Researcher: The target is a DUF2573 domain-containing protein from Paenibacillus: MTDNLSASFDALLEKYADLLTGHTDTATVEKVKMWALYNHMHKTMPNLTRHWNNANPEGKAAVRALFEEIKQMNEAHRANEGDEQ

The starting antibody Fv, numbered sequentially along each chain, is: VH: QVQLVQSGGEVKKPGASVKVSCKASGYTIDKHVTSWVRQAPGQGLEWMGWIYDLRIEEKYAQKVQGRVSMTIDTHTSTANMELRSLRSDDTAVYYCAKIPEELLDGGDDNEDYVWGQGTTVTVSS VL: DVVMTQSPLSLPVTLGQPASISCRSSQSLLDSDGNIFLSWFQQRPGQSPRRLIYKGSNRDSGVPDRFSGSGSGTDFTLKISRVEAEDVGVYYCMQSYDYKFTFGGGTKVEIK

In silico complex, binder last:
Amino acid sequence: MTDNLSASFDALLEKYADLLTGHTDTATVEKVKMWALYNHMHKTMPNLTRHWNNANPEGKAAVRALFEEIKQMNEAHRANEGDEQ
Amino acid sequence: QVQLVQSGGEVKKPGASVKVSCKASGYTIDKHVTSWVRQAPGQGLEWMGWIYDLRIEEKYAQKVQGRVSMTIDTHTSTANMELRSLRSDDTAVYYCAKIPEELLDGGDDNEDYVWGQGTTVTVSS
Amino acid sequence: DVVMTQSPLSLPVTLGQPASISCRSSQSLLDSDGNIFLSWFQQRPGQSPRRLIYKGSNRDSGVPDRFSGSGSGTDFTLKISRVEAEDVGVYYCMQSYDYKFTFGGGTKVEIK
């Protein structure tokens, strides 16, 4: 029996990344996954992410850069949607 | 130099809405936390909420939850706070402030905590 | 919710004398990494607030060294070693431990 959840979820993530950023390449989809998961962990367990940030200054900086990148891609994508109709 | 300049004072009737604007200069507004605080006449400081647009994150004080919206406009470098369904006890001076991230995460950064000049909102019939 | 209690409400002080302001939180403001989520603010008459102290004891940039903060997880003190005329105003503690900014009720410092 094929793993329908795994395959359908990968397709969902690709669609999500496309709608959010306008990109569906593997690297962007992985960035969107990490961005979304970190956001969920921070929202539901903020003391975990606070502790992790304090123990991992390089990790904290990398997550900040990830959020900056996703925000920039989202803004560029929304500007292009306005141009296309 | 970091600066926050707020919109002018307003007089409103009960049930109306007010939007207070806070224009930032000297920094990238969406990459920092913006906090909103009010002070009723003769009273202390009351936190209303904060917005961190970079992280798509906001938190509101329970007293105003459901009546307040906070937004960031990166093109105009402006934070906006809208308070709806105004009551007479919403009469206050409303401040915006740039918040150093270490207030939330306990880090070692020593960024300035910078306040706007305040906006007086009067709610009367 | 965290409750912040300040005392005294009013503090008349003679110029050049020390002043001490107390702040108590209903729960610890210390995290597992030893960070303290307590700040002190000054509001001079007719002005916006200004941060004096962050993380319990660190002076903000440009704050005179006559201001000092101290305390443990629930009990905090702001001291002014020698009060000057420009120190007149209202002082607030604020906690940010739970990602909410809860202010104390304020302490009004006056020159007598």
């Amino acid at each position: 029996m094929t793993d329908n959840l795994s395959a359908s979820f990968d397709a969902l993530l690709e669609k999500y990344a496309d709608l959010l950023t306008g990109h569906t390449d593997t690297a962007t989809v992985e960035k969107v996954k990490m961005w979304a998961l970190y956001n969920h962990m921070h929202k539901t367990m903020p003391n975990l992410t606070r502790h992790w940030n304090n123990a991992n200054p390089e990790g904290k900086a990398a997550v900040r850069a990830l959020f900056e990148e996703i925000k920039q891609m989202n803004e560029a994508h929304r500007a292009n949607e306005g141009d296309e109709q | 130099q970091v600066q926050l300049v707020q919109s002018g004072g307003e007089v409103k009737k009960p049930g109306a809405s007010v939007k207070v604007s806070c224009k930032a200069s000297g920094y990238t507004i969406d990459k920092h936390v913006t906090s909103w605080v009010r002070q009723a006449p003769g009273q202390g400081l009351e936190w209303m909420g904060w917005i961190y647009d970079l992280r798509i994150e906001e938190k509101y004080a329970q007293k105003v939850q459901g009546r307040v919206s906070m937004t960031i406009d990166t093109h105009t470098s402006t934070a906006n706070m809208e308070l709806r369904s105004l009551r007479s006890d919403d009469t206050a001076v409303y401040y915006c402030a740039k918040i150093p991230e270490e207030l939330l995460d306990g880090g070692d950064d020593n960024e300035d905590y910078v306040w706007g000049q305040g906006t007086t909102v009067t709610v009367s019939s | 919710d965290v409750v912040m209690t300040q005392s005294p409400l009013s503090l008349p002080v003679t110029l050049g004398q020390p002043a001490s302001i107390s702040c108590r939180s209903s729960q610890s403001l210390l995290d597992s990494d030893g960070n303290i989520f307590l700040s002190w603010f000054q509001q001079r008459p007719g002005q916006s607030p200004r941060r004096l102290i962050y993380k319990g004891s660190n002076r903000d940039s440009g704050v005179p060294d006559r201001f000092s903060g101290s305390g443990s997880g629930t009990d905090f003190t702001l001291k002014i070693s020698r009060v000057e005329a420009e120190d007149v105003g209202v002082y607030y503690c604020m906690q940010s431990y739970d990602y909410k900014f809860t202010f104390g009720g304020g302490t009004k410092v006056e020159i007598k």

Where does it sit?

Modeller: On a helical surface spanning target Trp35 to Glu75. The heavy chain covers Arg64, Phe67, Glu68 and Lys71, while the light chain gathers around Pro46, Arg50 and His51. All structures and effects here are computed, and none is confirmed by experiment.

Researcher: What does heavy-chain L54G + light-chain Y99L do?

Modeller: Predicted affinity is much lower, and no reliable pose emerges. Heavy-chain Leu54 originally packs against target Arg64, Phe67 and Glu68, and light-chain Tyr99 against His42, Pro46 and Arg50. Shrinking both probably strips away too much surface.

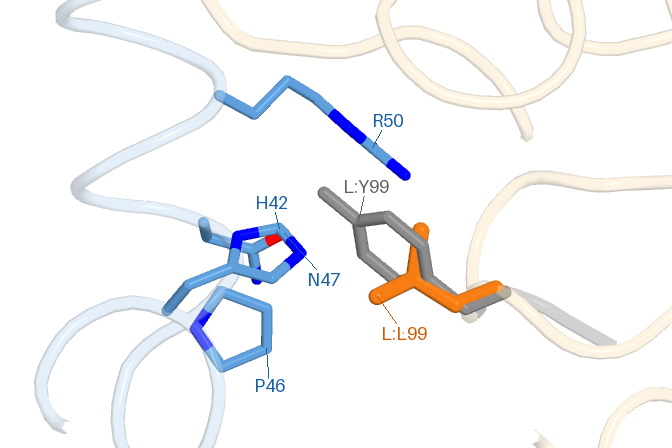
Light-chain Y99L, laid onto the earlier pose near target His42, Pro46 and Arg50, with the old side chain gray, the new orange and target residues blue. Throughout, dashed lines are the polar contacts of just the one model drawn; some don't hold up in repeat predictions, and the text doesn't count them.

Researcher: And heavy-chain Y52H + E101Y?

Modeller: Again, predicted affinity is far lower, with no dependable pose. Heavy-chain Tyr52 hydrogen-bonds to target Arg64 and heavy-chain Glu101 forms a salt bridge with it, so disturbing both may release that arginine.

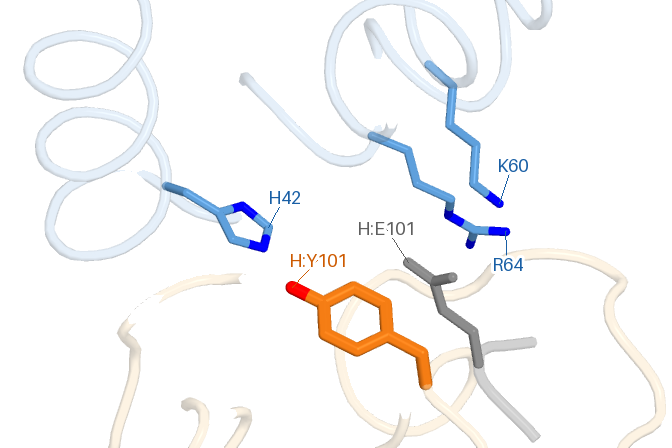
Heavy-chain E101Y near target Lys60 and Arg64.

Researcher: Heavy-chain R55S + light-chain Y99R?

Modeller: Predicted affinity is lower, and the pose is uncertain. Serine may be too short to replace heavy-chain Arg55 against target Phe67, and the new arginine could repel target Arg50.

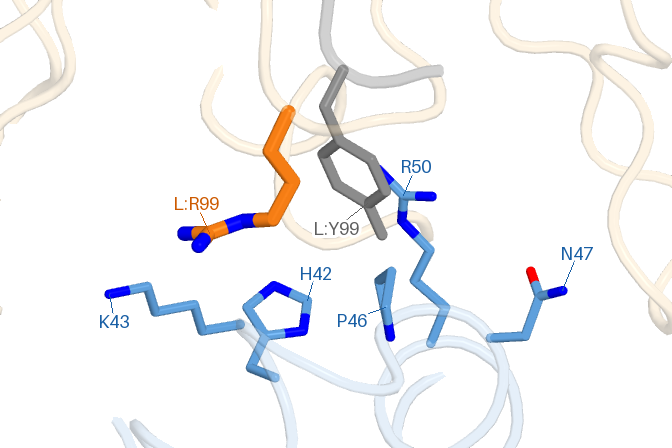
Light-chain Y99R near target His42, Pro46 and Arg50.

Researcher: What about light-chain D31I + S32D, in CDR-L1?

Modeller: Predicted affinity is higher, making this the incumbent. Light-chain Asp31 only grazes target Arg50, whereas isoleucine packs against it. Light-chain residue 32 goes from brushing target His51 to no stable contact. The packing is a plausible cause, though the mutations come together and nearby hydrogen bonds also rearrange.

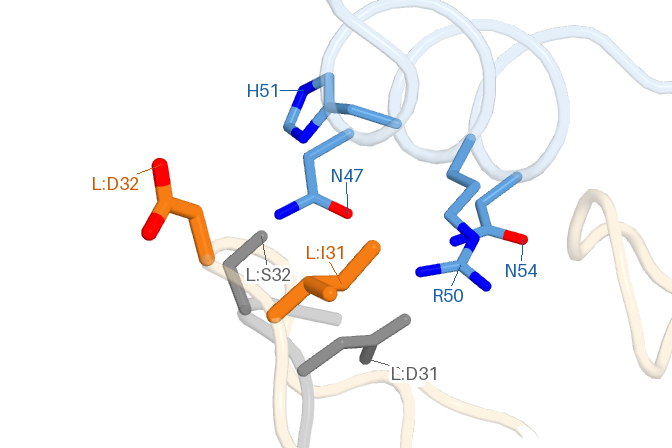
Light-chain D31I + S32D near target Arg50, His51 and Asn54.

Researcher: Heavy-chain D30H + H32D, in CDR-H1?

Modeller: This mutant has lower predicted affinity. Heavy-chain His30 hydrogen-bonds to target Glu68 but gives up aspartate's salt bridge to Lys71, perhaps a poor trade. Heavy-chain residue 32 loses its faint contact with target Arg64.

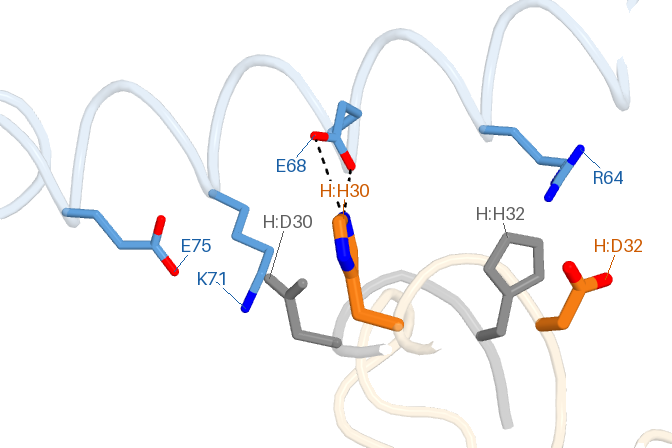
Heavy-chain D30H + H32D near target Arg64, Glu68 and Lys71.

Researcher: Light-chain Y99F alone?

Modeller: Predicted affinity is about the same, so the incumbent stays. The ring still lies against target His42, Pro46 and Arg50, and the lost hydrogen bond to Arg50 appears dispensable.

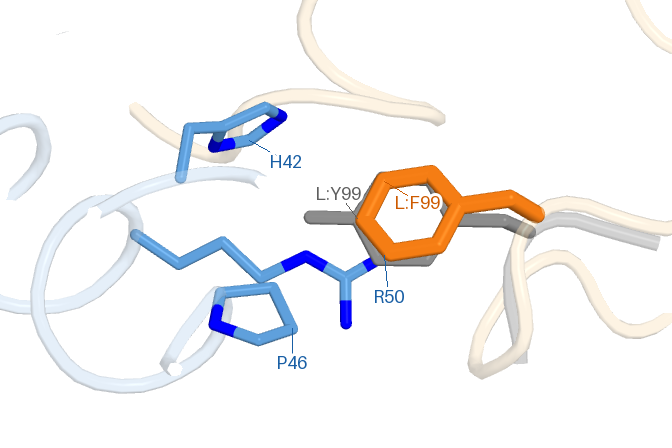
Light-chain Y99F beside target His42, Pro46 and Arg50.

Researcher: How does light-chain N35S fare?

Modeller: It gives higher predicted affinity and becomes the incumbent. Serine keeps the hydrogen bond to target Asn54 while shedding asparagine's packing there. The contacts don't explain the gain.

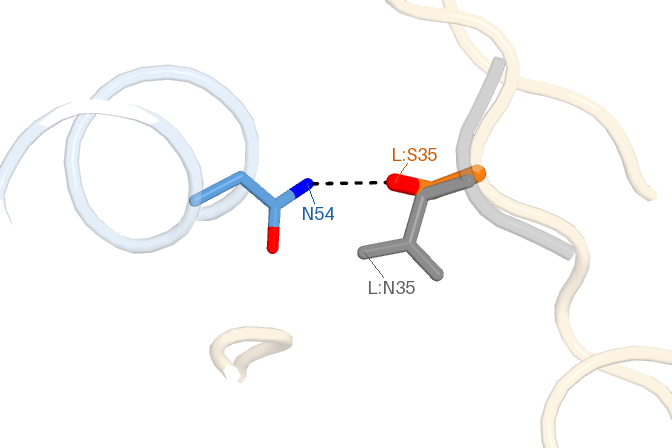
Light-chain N35S beside target Asn54.

Researcher: Heavy-chain I56M + light-chain Y99F?

Modeller: Predicted affinity is higher, and both mutations join the incumbent. Heavy-chain Ile56 has by now no consistent contact, but the longer, flexible methionine reaches target Trp35. Light-chain Phe99 keeps target His42 and Pro46 while leaving Arg50. Since Y99F alone was neutral earlier, methionine is the likelier contributor.

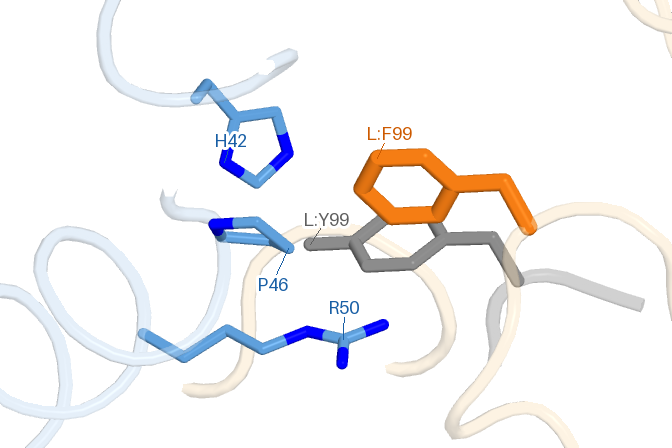
Light-chain Y99F with target His42, Pro46 and Arg50.

Researcher: Heavy-chain G107D + light-chain I31L?

Modeller: Predicted affinity is much lower. Heavy-chain Asp107 keeps the backbone hydrogen bond to target Asn54 and adds a salt bridge to Lys60, but neighbouring heavy-chain Gly106 loses its bond to that lysine. Light-chain Leu31 retains target Asn47 and Arg50 but misses His51. Loop flexibility or side-chain shape may outweigh the new charge pair.

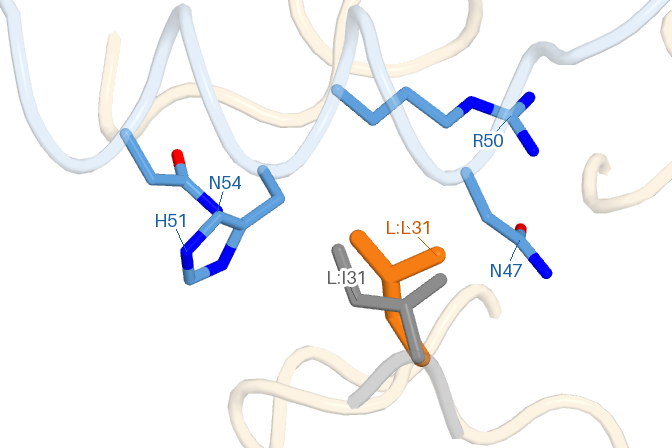
Light-chain I31L near target Asn47, Arg50 and His51.

Researcher: Next, heavy-chain L54K + light-chain F37W?

Modeller: The result is far lower predicted affinity. Lysine forms a salt bridge with target Glu68, but replaces leucine's packing on Arg64 with a like charge, which probably repels. Tryptophan packs against target Arg50 as phenylalanine does, so its share is unclear.

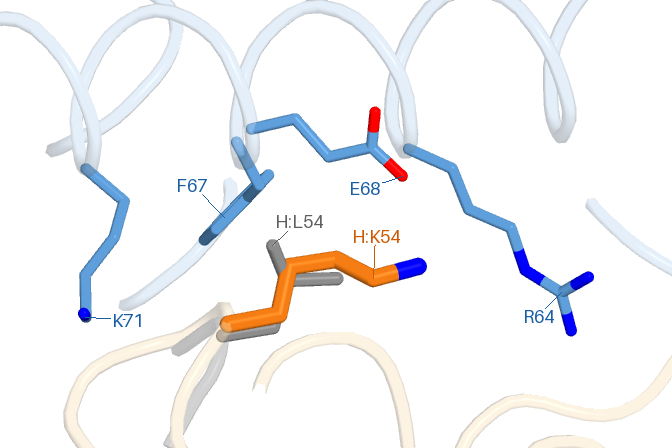
Heavy-chain L54K among target Arg64, Phe67 and Glu68.

Researcher: Heavy-chain R55Q + E57M, in CDR-H2?

Modeller: Predicted affinity is essentially unchanged, and neither is kept. Glutamine preserves the packing on target Phe67 and adds a backbone hydrogen bond to Asn39. Methionine rests on target His42 and Lys43, where glutamate only skims Lys43. Losses elsewhere, including heavy-chain Leu104's bond to His42, may offset this.

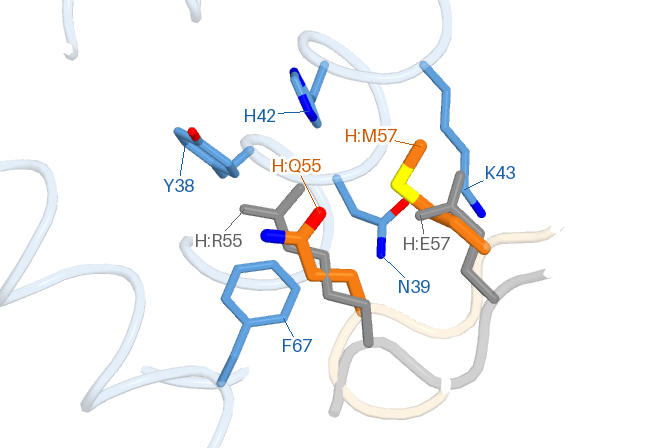
Heavy-chain R55Q + E57M near target Asn39, His42, Lys43 and Phe67.

Researcher: Heavy-chain L104E + light-chain F37S?

Modeller: Predicted affinity is much lower. Heavy-chain residue 104 keeps its backbone hydrogen bond to target His42 but loses the one to Arg50. Serine hardly reaches Arg50, and light-chain Ile31 also loses its packing there. Uncovering this arginine is the likely cost.

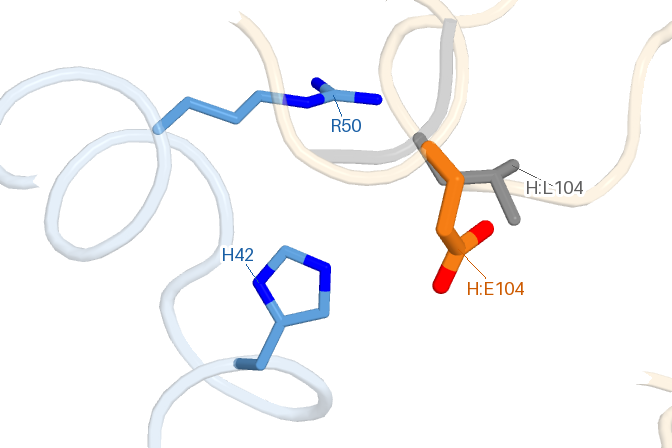
Heavy-chain L104E near target His42 and Arg50.

Researcher: What happens with heavy-chain D53G + L54G?

Modeller: Predicted affinity ends up far lower. Aspartate's salt bridge to target Lys71 gives way to a backbone hydrogen bond, and leucine's packing dwindles to glancing contact with Phe67 and Lys71. Adjacent glycines may also loosen CDR-H2.

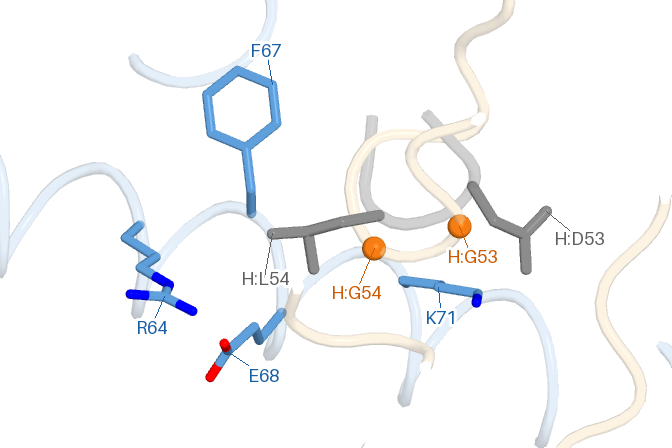
Heavy-chain D53G + L54G near target Arg64, Phe67, Glu68 and Lys71.

Researcher: Light-chain F37D + F99H?

Modeller: Here predicted affinity is much lower. Aspartate swaps ring packing on target Arg50 for a salt bridge, while histidine still meets His42 and Pro46. Arg50 may prefer a ring along its flat face, although histidine's polarity could also matter.

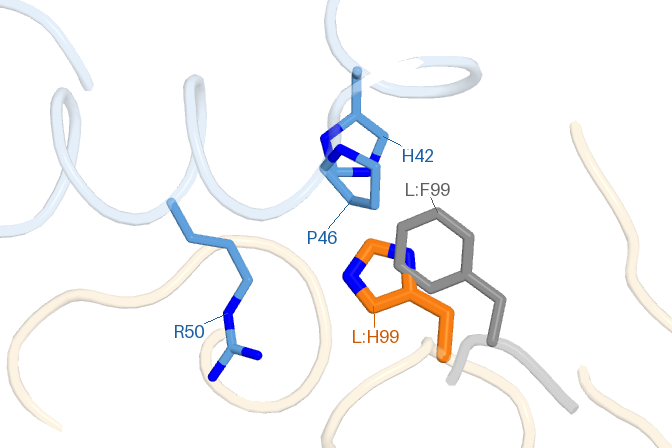
Light-chain F99H near target His42, Pro46 and Arg50.

Researcher: Heavy-chain L54Y + light-chain F99Y?

Modeller: Predicted affinity is lower. Light-chain Tyr99 hydrogen-bonds to target His42 and regains Arg50. Heavy-chain Tyr54 touches the same three residues as leucine, but heavy-chain Asp30 loses its salt bridge to target Lys71. Given the earlier neutral swap at light-chain 99, bulk at heavy-chain 54 is the likelier cause.

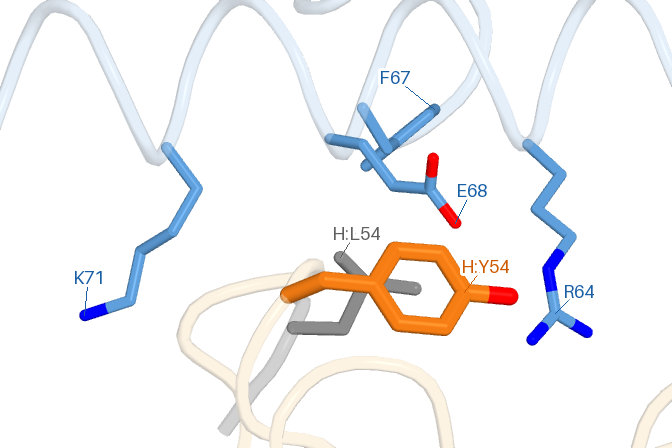
Heavy-chain L54Y among target Arg64, Phe67, Glu68 and Lys71.

Researcher: Which design is best overall?

Modeller: The one carrying heavy-chain I56M and light-chain D31I + S32D + N35S + Y99F: VH: QVQLVQSGGEVKKPGASVKVSCKASGYTIDKHVTSWVRQAPGQGLEWMGWIYDLRMEEKYAQKVQGRVSMTIDTHTSTANMELRSLRSDDTAVYYCAKIPEELLDGGDDNEDYVWGQGTTVTVSS VL: DVVMTQSPLSLPVTLGQPASISCRSSQSLLIDDGSIFLSWFQQRPGQSPRRLIYKGSNRDSGVPDRFSGSGSGTDFTLKISRVEAEDVGVYYCMQSYDFKFTFGGGTKVEIK

Its predicted affinity is much higher than the starting design's, with moderate confidence in the modelled interface.

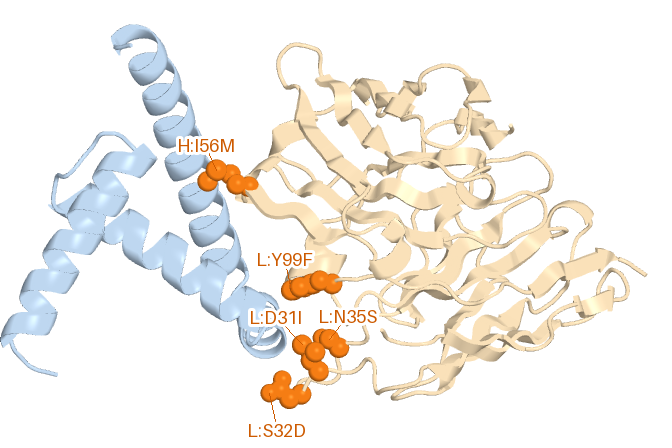
The final complex, with the target pale blue, the binder pale orange and side chains that differ from the start as orange spheres.

Researcher: So what does this target want?

Modeller: The predictions favor nonpolar packing supported by polar contacts. On the light-chain side, that means Ile31 and Phe37 against target Arg50, phenylalanine or tyrosine at 99 against target His42 and Pro46, and a small Ser35 beside target Asn54.

They favor heavy-chain Leu54 against target Arg64, Phe67 and Glu68, and heavy-chain Met56 reaching target Trp35. Heavy-chain Asp30 and Asp53 pair with target Lys71, heavy-chain Tyr52 and Glu101 hold target Arg64, and the CDR-H3 backbone hydrogen-bonds along the site.

They disfavor glycine, lysine or tyrosine at heavy-chain 54, small polar residues at light-chain 37, and new acids at heavy-chain 104 or 107, though all that evidence comes from paired mutations. An added salt bridge is no guarantee of higher predicted affinity, especially when it costs packing.